# Editing a helical minibinder against a Pseudomonas DjlA domain protein

The surface we are going to look at was made of helices and the loops beside them, with nonpolar, polar and charged side chains lying close together. It belonged to our target, a co-chaperone DjlA N-terminal domain-containing protein from Pseudomonas, and the binder modelled over it was a three-helix miniprotein of 70 residues.

Target sequence: MPNPADVIAKLHIHFQRGMDEATMRDVSVTDFTPHSISGHCHLREQYRTFRIFDIRHCHDTATGEVVENDNLPAYLDRLYKKTSRYTLDSLLNPDAPVLDILVFIAKADGKMMAPERAVIAAACKAFTHDLRITQEQVDNVLSRTATLSLHSFKVAVGRINKLGDETVKRKLLAASRTIIATQKKVTPGEQEALDYMAQRFAKAE

Starting binder: MSEEQEEYYRLFEEYGDLLREFRRLKREGREEEAERVKRRIRRVQRRLERFYARTGDPDPLRHMVDYALE

This is the structural model for those sequences.
């Protein structure tokens, strides 16, 4: 079963490949491309991908709105942008890589444990102002997030500094300090990372 | 953004600031002042519970902060 917070839309579709018999499916959509939709198919209780070309009829089961095939990707994109998943995904933006920096700070003390993941989840909520973000959503993203090298961390901090957004800088320092403060011992690596970030953000660029 | 979301951010930031102050006071041997800060941390914890109660989630930071305060 998909995490409800990751569902973009619940659709009823009439699906027909070539000359096969048409079938009706209820799909909790979690992913889409310009040419396909994917999600949990309730007929088979499994993840399925459906080519939009093969969809003969589509409506949103929550609203009753009929969605034409050529408009389906735009429709889903509009709904996606209203989800907490979208706001969480914004922290992965390579031009403002907030989550990567937080992960680096959290893992500077070694392996990231449940307490560190909890602090990161709280920081994500605070950073985005989206309290709908769940621990499960954050854990899922973190399971796919590789820890930056020290060099890549410094590049990431530079990207944040280049944006010139003092609110983002302040939030990022606060979140990093909170991550470090929750540990019984502060390691030299954690303190060095925090110091680098604070010094970099203090310089004019 | 709503006033409620701004309050959550302020509480999250205050939480971290108070933890840093608590650790400093403990290092300096200022136990009575550290206890006052600990009580302020408890107040922040109670205020944060309102936000987490709406989602049905417990305060994800509670155990970690309690551990740090030992």
């Amino acid at each position: 079963m998909p995490n409800p917070a990751d569902v973009i839309a619940k659709l009823h579709i009439h699906f027909q490949r070539g000359m096969d018999e048409a079938t009706m499916r209820d799909v909790s959509v979690t992913d889409f491309t310009p040419h396909s939709i994917s999600g949990h198919c309730h007929l088979r209780e499994q993840y399925r991908t459906f080519r939009i070309f093969d969809i003969r009829h589509c409506h949103d089961t929550a609203t009753g709105e009929v969605v034409e095939n050529d408009n389906l990707p735009a429709y889903l994109d509009r709904l996606y942008k209203k989800t907490s998943r979208y706001t969480l995904d914004s922290l992965l933006n390579p031009d403002a890589p907030v989550l990567d920096i937080l992960v680096f700070i959290a893992k500077a003390d070694g392996k990231m444990m449940a307490p560190e993941r909890a602090v990161i989840a709280a920081a994500c909520k605070a950073f985005t102002h989206d309290l709908r973000i769940t621990q499960e959503q954050v854990d899922n993203v973190l399971s796919r997030t590789a820890t930056l090298s020290l060099h890549s961390f410094k590049v990431a901090v530079g990207r944040i500094n280049k944006l010139g957004d003092e609110t983002v800088k302040r939030k990022l320092l606060a979140a990093s300090r909170t991550i470090i403060a929750t540990q019984k011992k502060v390691t030299p690596g954690e303190q060095e990372a925090l110091d680098y970030m604070a010094q970099r953000f203090a310089k004019a660029e | 953004m709503s006033e409620e979301q701004e309050e959550y951010y302020r509480l999250f930031e205050e939480y971290g600031d108070l933890l840093r102050e608590f650790r400093r006071l403990k290092r300096e041997g200022r136990e009575e002042e550290a206890e006052r800060v600990k009580r302020r941390i408890r107040r922040v914890q109670r205020r944060l519970e309102r936000f987490y109660a709406r989602t049905g989630d417990p305060d994800p930071l509670r155990h970690m902060v309690d551990y740090a305060l030992e």

Every structure and every binding outcome you will meet here was computed, and none was measured. Each mutant carried one edit and was compared with the best design so far, which I will call the template.

## Y8W

Once Y8W was introduced in the binder's first helix, the predicted interaction with the target weakened. The starting design had no reliable placement on the target, and this mutant had none either. Tryptophan offered a larger ring system than tyrosine, but we had no trustworthy contacts to tell us why it did worse.

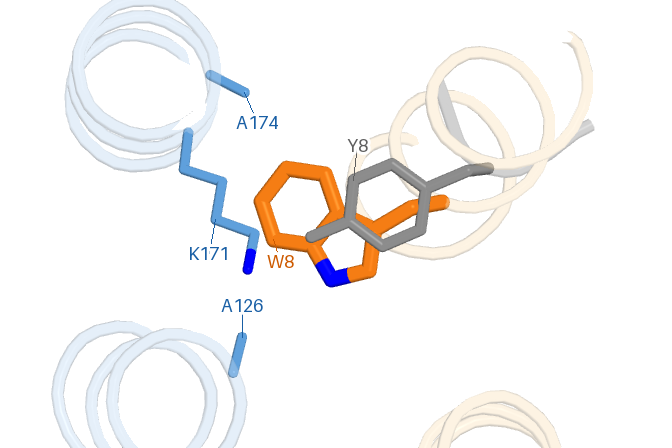
Y8W near target A126, K171 and A174, with the old binder laid onto the new pose, the old side chain gray, the new one orange and target residues blue. Here and below, any dashes link polar atoms that lie close in one sampled model; the text goes by what most predictions agree on, which may be fewer bonds.

## L61W

Judged against the template, L61W conferred diminished predicted binding. This edit put a bulky aromatic group in place of a leucine in the binder's third helix. The docking was uncertain both before and after, so contacts could not explain the loss.

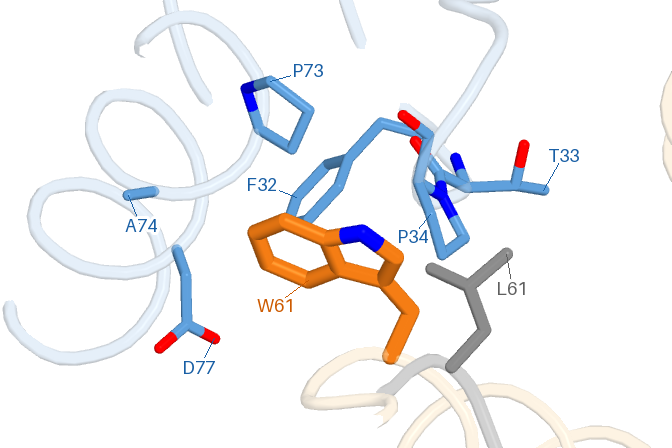
L61W with target F32, T33, P34, P73, A74 and D77, the old binder laid onto the new pose.

## E13G

Against the template, E13G likely lost on binding. The binder's first helix gave up an acidic side chain, and the complex remained unsettled. Glycine also tends to destabilize helices, so either the missing charge or the looser backbone might have been responsible.

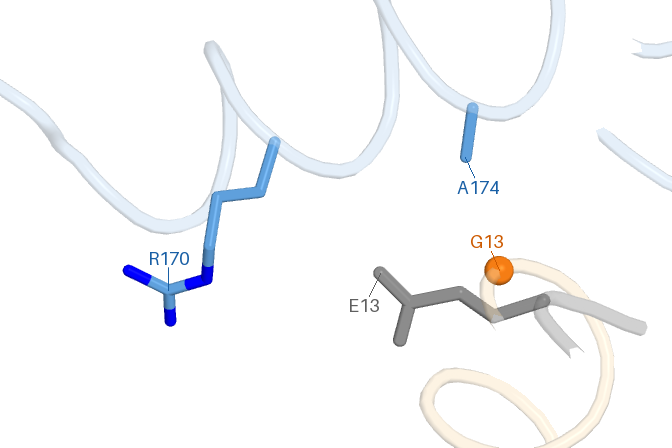
E13G beside target R170 and A174.

## F12W

Let's talk about F12W. It hurt predicted binding. This position in the binder's first helix stayed aromatic, but its ring grew and acquired a polar NH. Neither version docked convincingly, so poor fit of the larger ring was only a guess.

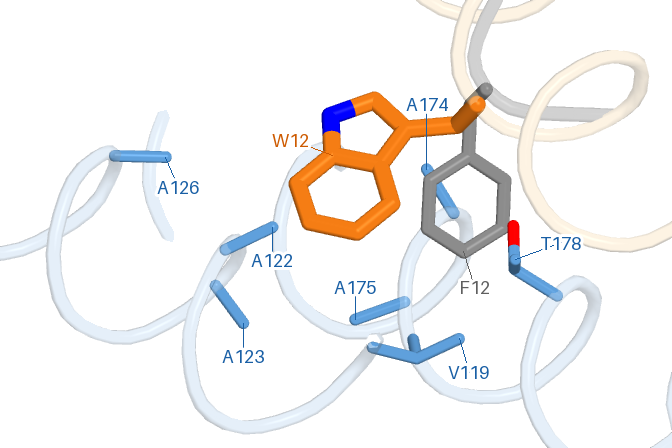
F12W among target V119, A122, A123, A126, A174, A175 and T178, with the old binder laid onto the new pose.

## F51W

With F51W installed, the design was expected to be an inferior binder. Here the same enlargement was made in the binder's second helix. Again there was no dependable arrangement to inspect, and the starting design stayed on as the template.

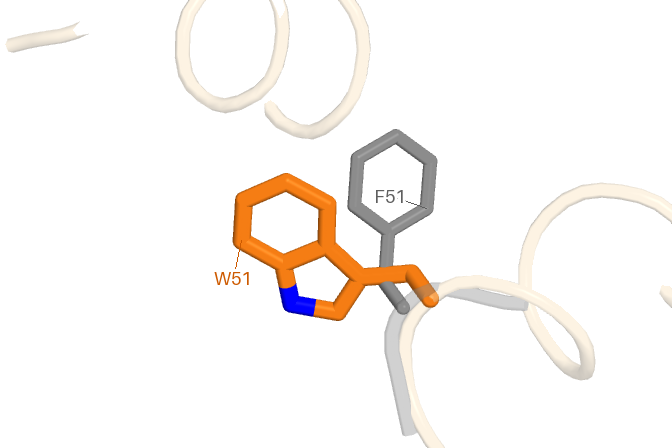
F51W with the old binder laid onto the new pose and no target residue near enough to draw.

## Y8A

Y8A was predicted to be unfavorable for binding. Alanine removed the ring altogether, and the binder still found no well-defined seat. Both enlarging and shrinking binder position 8 had now done worse than tyrosine.

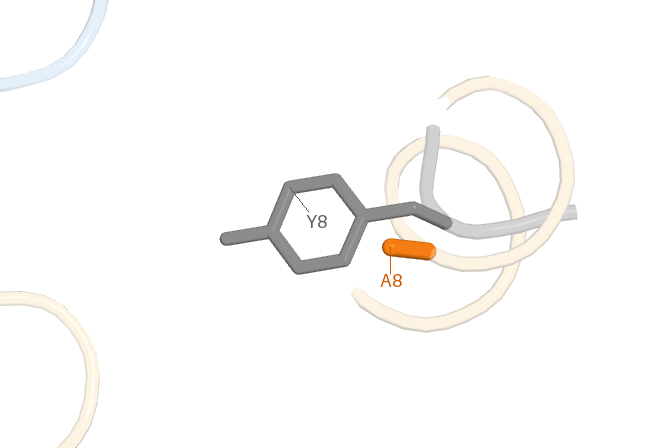
Y8A with the old binder laid onto the new pose and no target residue within drawing range.

## R20E

Once R20E was introduced, the predicted interaction persisted essentially unaltered, and the template was retained. The edit reversed a charge in the binder's first helix. Be careful with this tie: comparing two uncertain complexes told us little about what the position would need in a settled interface.

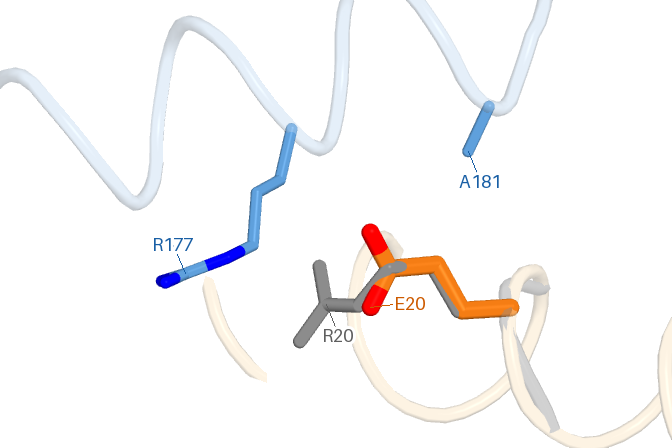
R20E beside target R177 and A181.

## Y8F

Judged against the template, Y8F conferred greatly improved predicted binding. Where the tyrosine version had no credible pose, the binder now had one, with F8 resting against target A122, K125 and L131.

Think about what those neighbors offered: a methyl group, a leucine side chain and the hydrocarbon stretch of a lysine. Phenylalanine is tyrosine without the hydroxyl, and burying a hydroxyl without a hydrogen-bond partner is costly. I inferred that this spot suited a wholly nonpolar ring, with tryptophan too large or polar and alanine too small. The Y8F mutant became the template.

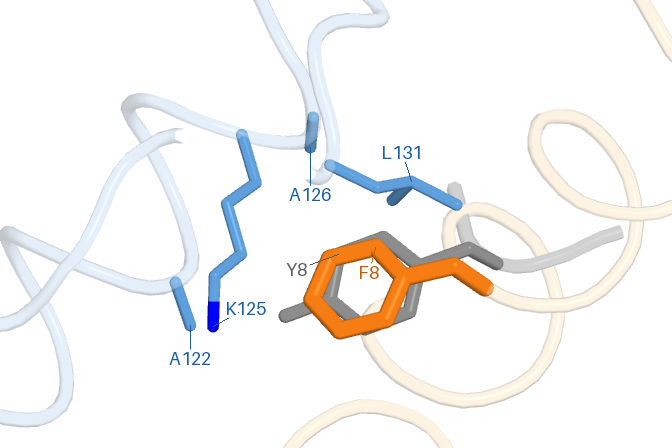
Y8F with target A122, K125, A126 and L131.

## E4V

Against the new template, E4V likely lost on binding. Near the start of the binder's first helix, glutamate had only grazed target L131, and valine did no more.

The differences lay elsewhere. Binder D57 gained a salt bridge to target K125 and contact with T134, while binder Q5 came away from target L131 and binder T55 from T134. Valine is a poorer helix former than glutamate and may have shifted the binder slightly, though the contacts did not establish a cause.

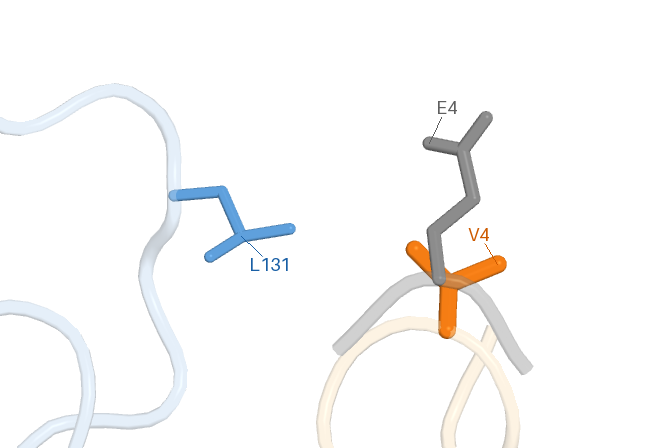
E4V next to target L131.

## E13Q

Now let's talk about E13Q. It badly hurt predicted binding. In the template, binder E13 formed a salt bridge with target R170, and with glutamine there the complex no longer had a reliable pose.

Glutamine kept nearly the same size and shape while dropping the negative charge. That pointed to the charge pairing as important, a reading that also fitted the earlier loss with glycine.

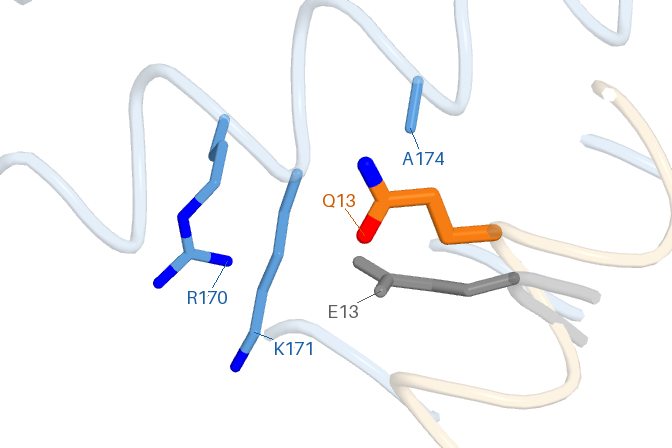
E13Q with target R170, K171 and A174.

## R20A

With R20A installed, the design was expected to be a far inferior binder. Binder R20 had lain against target R177, and cutting it back to alanine left the docking uncertain.

Two positive charges might look like poor neighbors, but arginines can pack through their long chains and flat guanidinium groups. Losing that surface plausibly mattered. Glutamate had tied here earlier, but in a template with no settled interface to lose, so whether the charge itself mattered remained open.

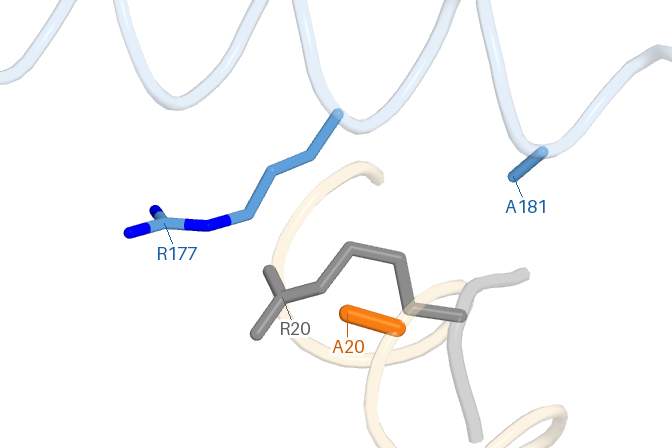
R20A beside target R177 and A181.

## T55V

T55V was predicted to be favorable for binding. In the binder's second helix, threonine had touched target T134. Valine kept that contact and also reached R132 in the same target loop.

The two side chains are almost the same shape, with a methyl in valine where threonine has a hydroxyl. The extra nonpolar surface probably sat better against the carbon-rich parts of those loop residues. This mutant, carrying both Y8F and T55V, became the template.

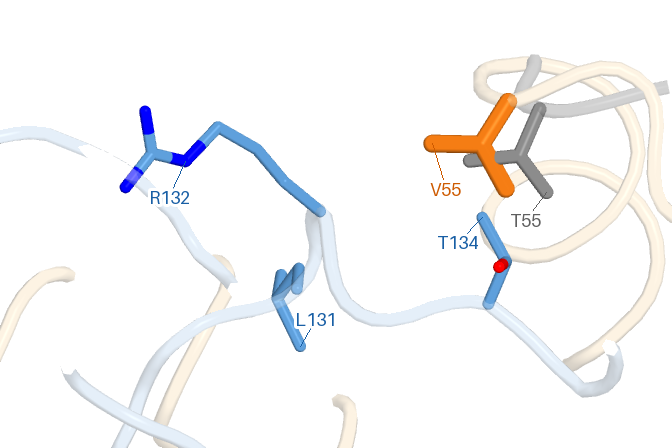
T55V with target L131, R132 and T134.

## Y52W

Once Y52W was introduced, the predicted interaction weakened sharply. In the binder's second helix, tyrosine had just brushed target A122 and K125. Tryptophan leaned on both more fully, and binder F8 picked up target A126.

So there was more contact and yet a much poorer outcome, which the contacts did not explain. Crowding of the patch already occupied by F8 was one possibility.

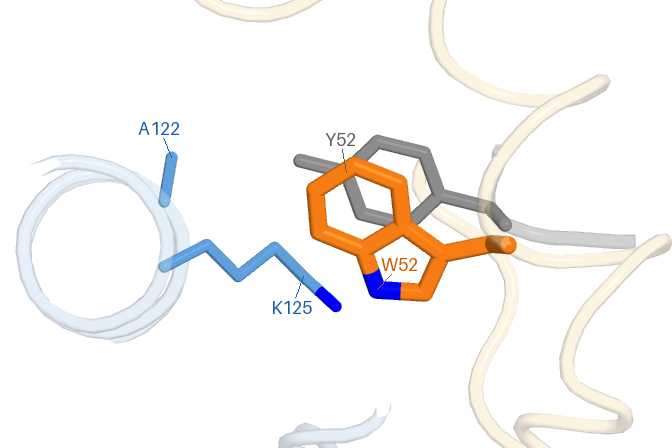
Y52W beside target A122 and K125.

## M64K

Judged against the template, M64K conferred greatly diminished predicted binding. From the binder's third helix, methionine had covered target A118 and V119, whereas lysine left them and touched P115 instead.

The disturbance spread. Binder Y15 lost target T178, V55 lost T134 and P60 lost Q135, and a new salt bridge from binder D57 to target K125 did not compensate. The likely trouble was that a nonpolar patch could not accommodate lysine's charged tip, and the binder shifted.

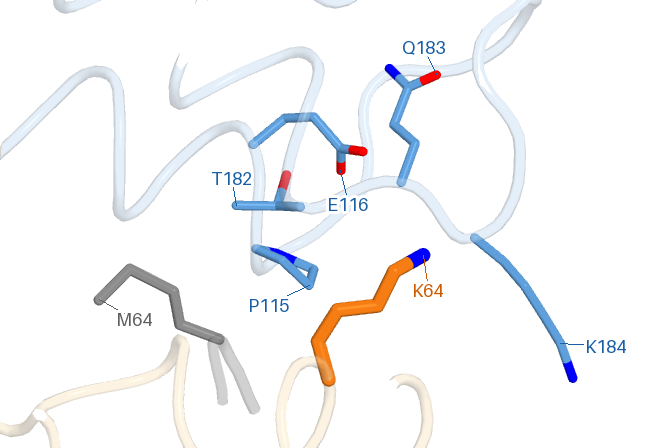
M64K with target P115, E116, T182, Q183 and K184, the old binder laid onto the new pose.

## F8T

Against the template, F8T likely lost on binding by a wide margin. Binder F8 had nestled against target A122, K125 and L131, and with threonine the well-defined pose disappeared. A short, polar side chain presumably could not fill the ring's place. Of everything tried at this position, only phenylalanine gave a convincing complex.

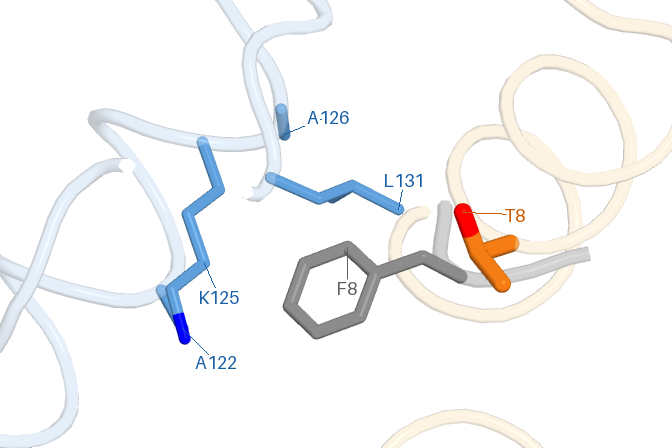
F8T with target A122, K125, A126 and L131.

## What the predictions favored

The best design overall carried Y8F and T55V. Its predicted binding was far better than that of the start, and its interface was modelled with confidence.

Final binder: MSEEQEEFYRLFEEYGDLLREFRRLKREGREEEAERVKRRIRRVQRRLERFYARVGDPDPLRHMVDYALE

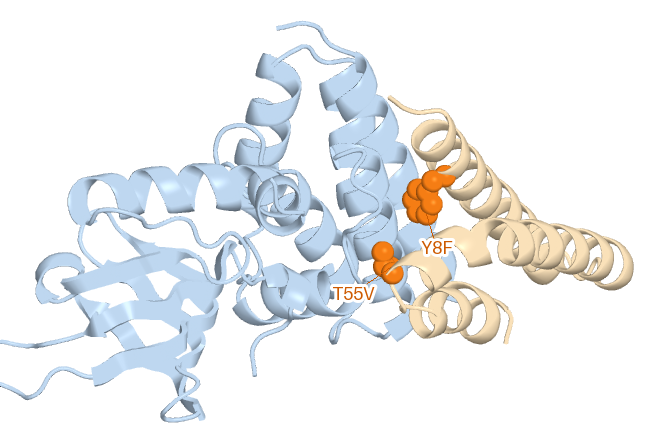
The whole final complex, with the target pale blue, the binder pale orange and the side chains that differ from the start as orange spheres.

The predictions favored a nonpolar center. That meant phenylalanine at binder position 8 against target A122, K125 and L131, an uncharged, greasy side chain such as methionine at 64 over target A118 and V119, and valine at 55 against the loop bearing R132 and T134. In the final model, binder F12 also covered target V119, A122 and A123, and binder F51 met L131.

Around that center, the predictions favored an acidic side chain at binder position 13 to pair with target R170, and arginine over alanine at 20 beside target R177. Binder Q5, R23 and D57 hydrogen-bonded to the target backbone, at H129, A181 through Q183, and Q135 respectively, although no mutant tested them.

The things to avoid were a hydroxyl or a short side chain at binder position 8, loss of the charge at 13, lysine at 64 and valine at 4. Tryptophan lowered predicted binding wherever it was tried, though mostly in complexes too uncertain to interpret. In these models, the target preferred closely fitting nonpolar side chains to extra bulk, with the salt bridge to R170 kept intact.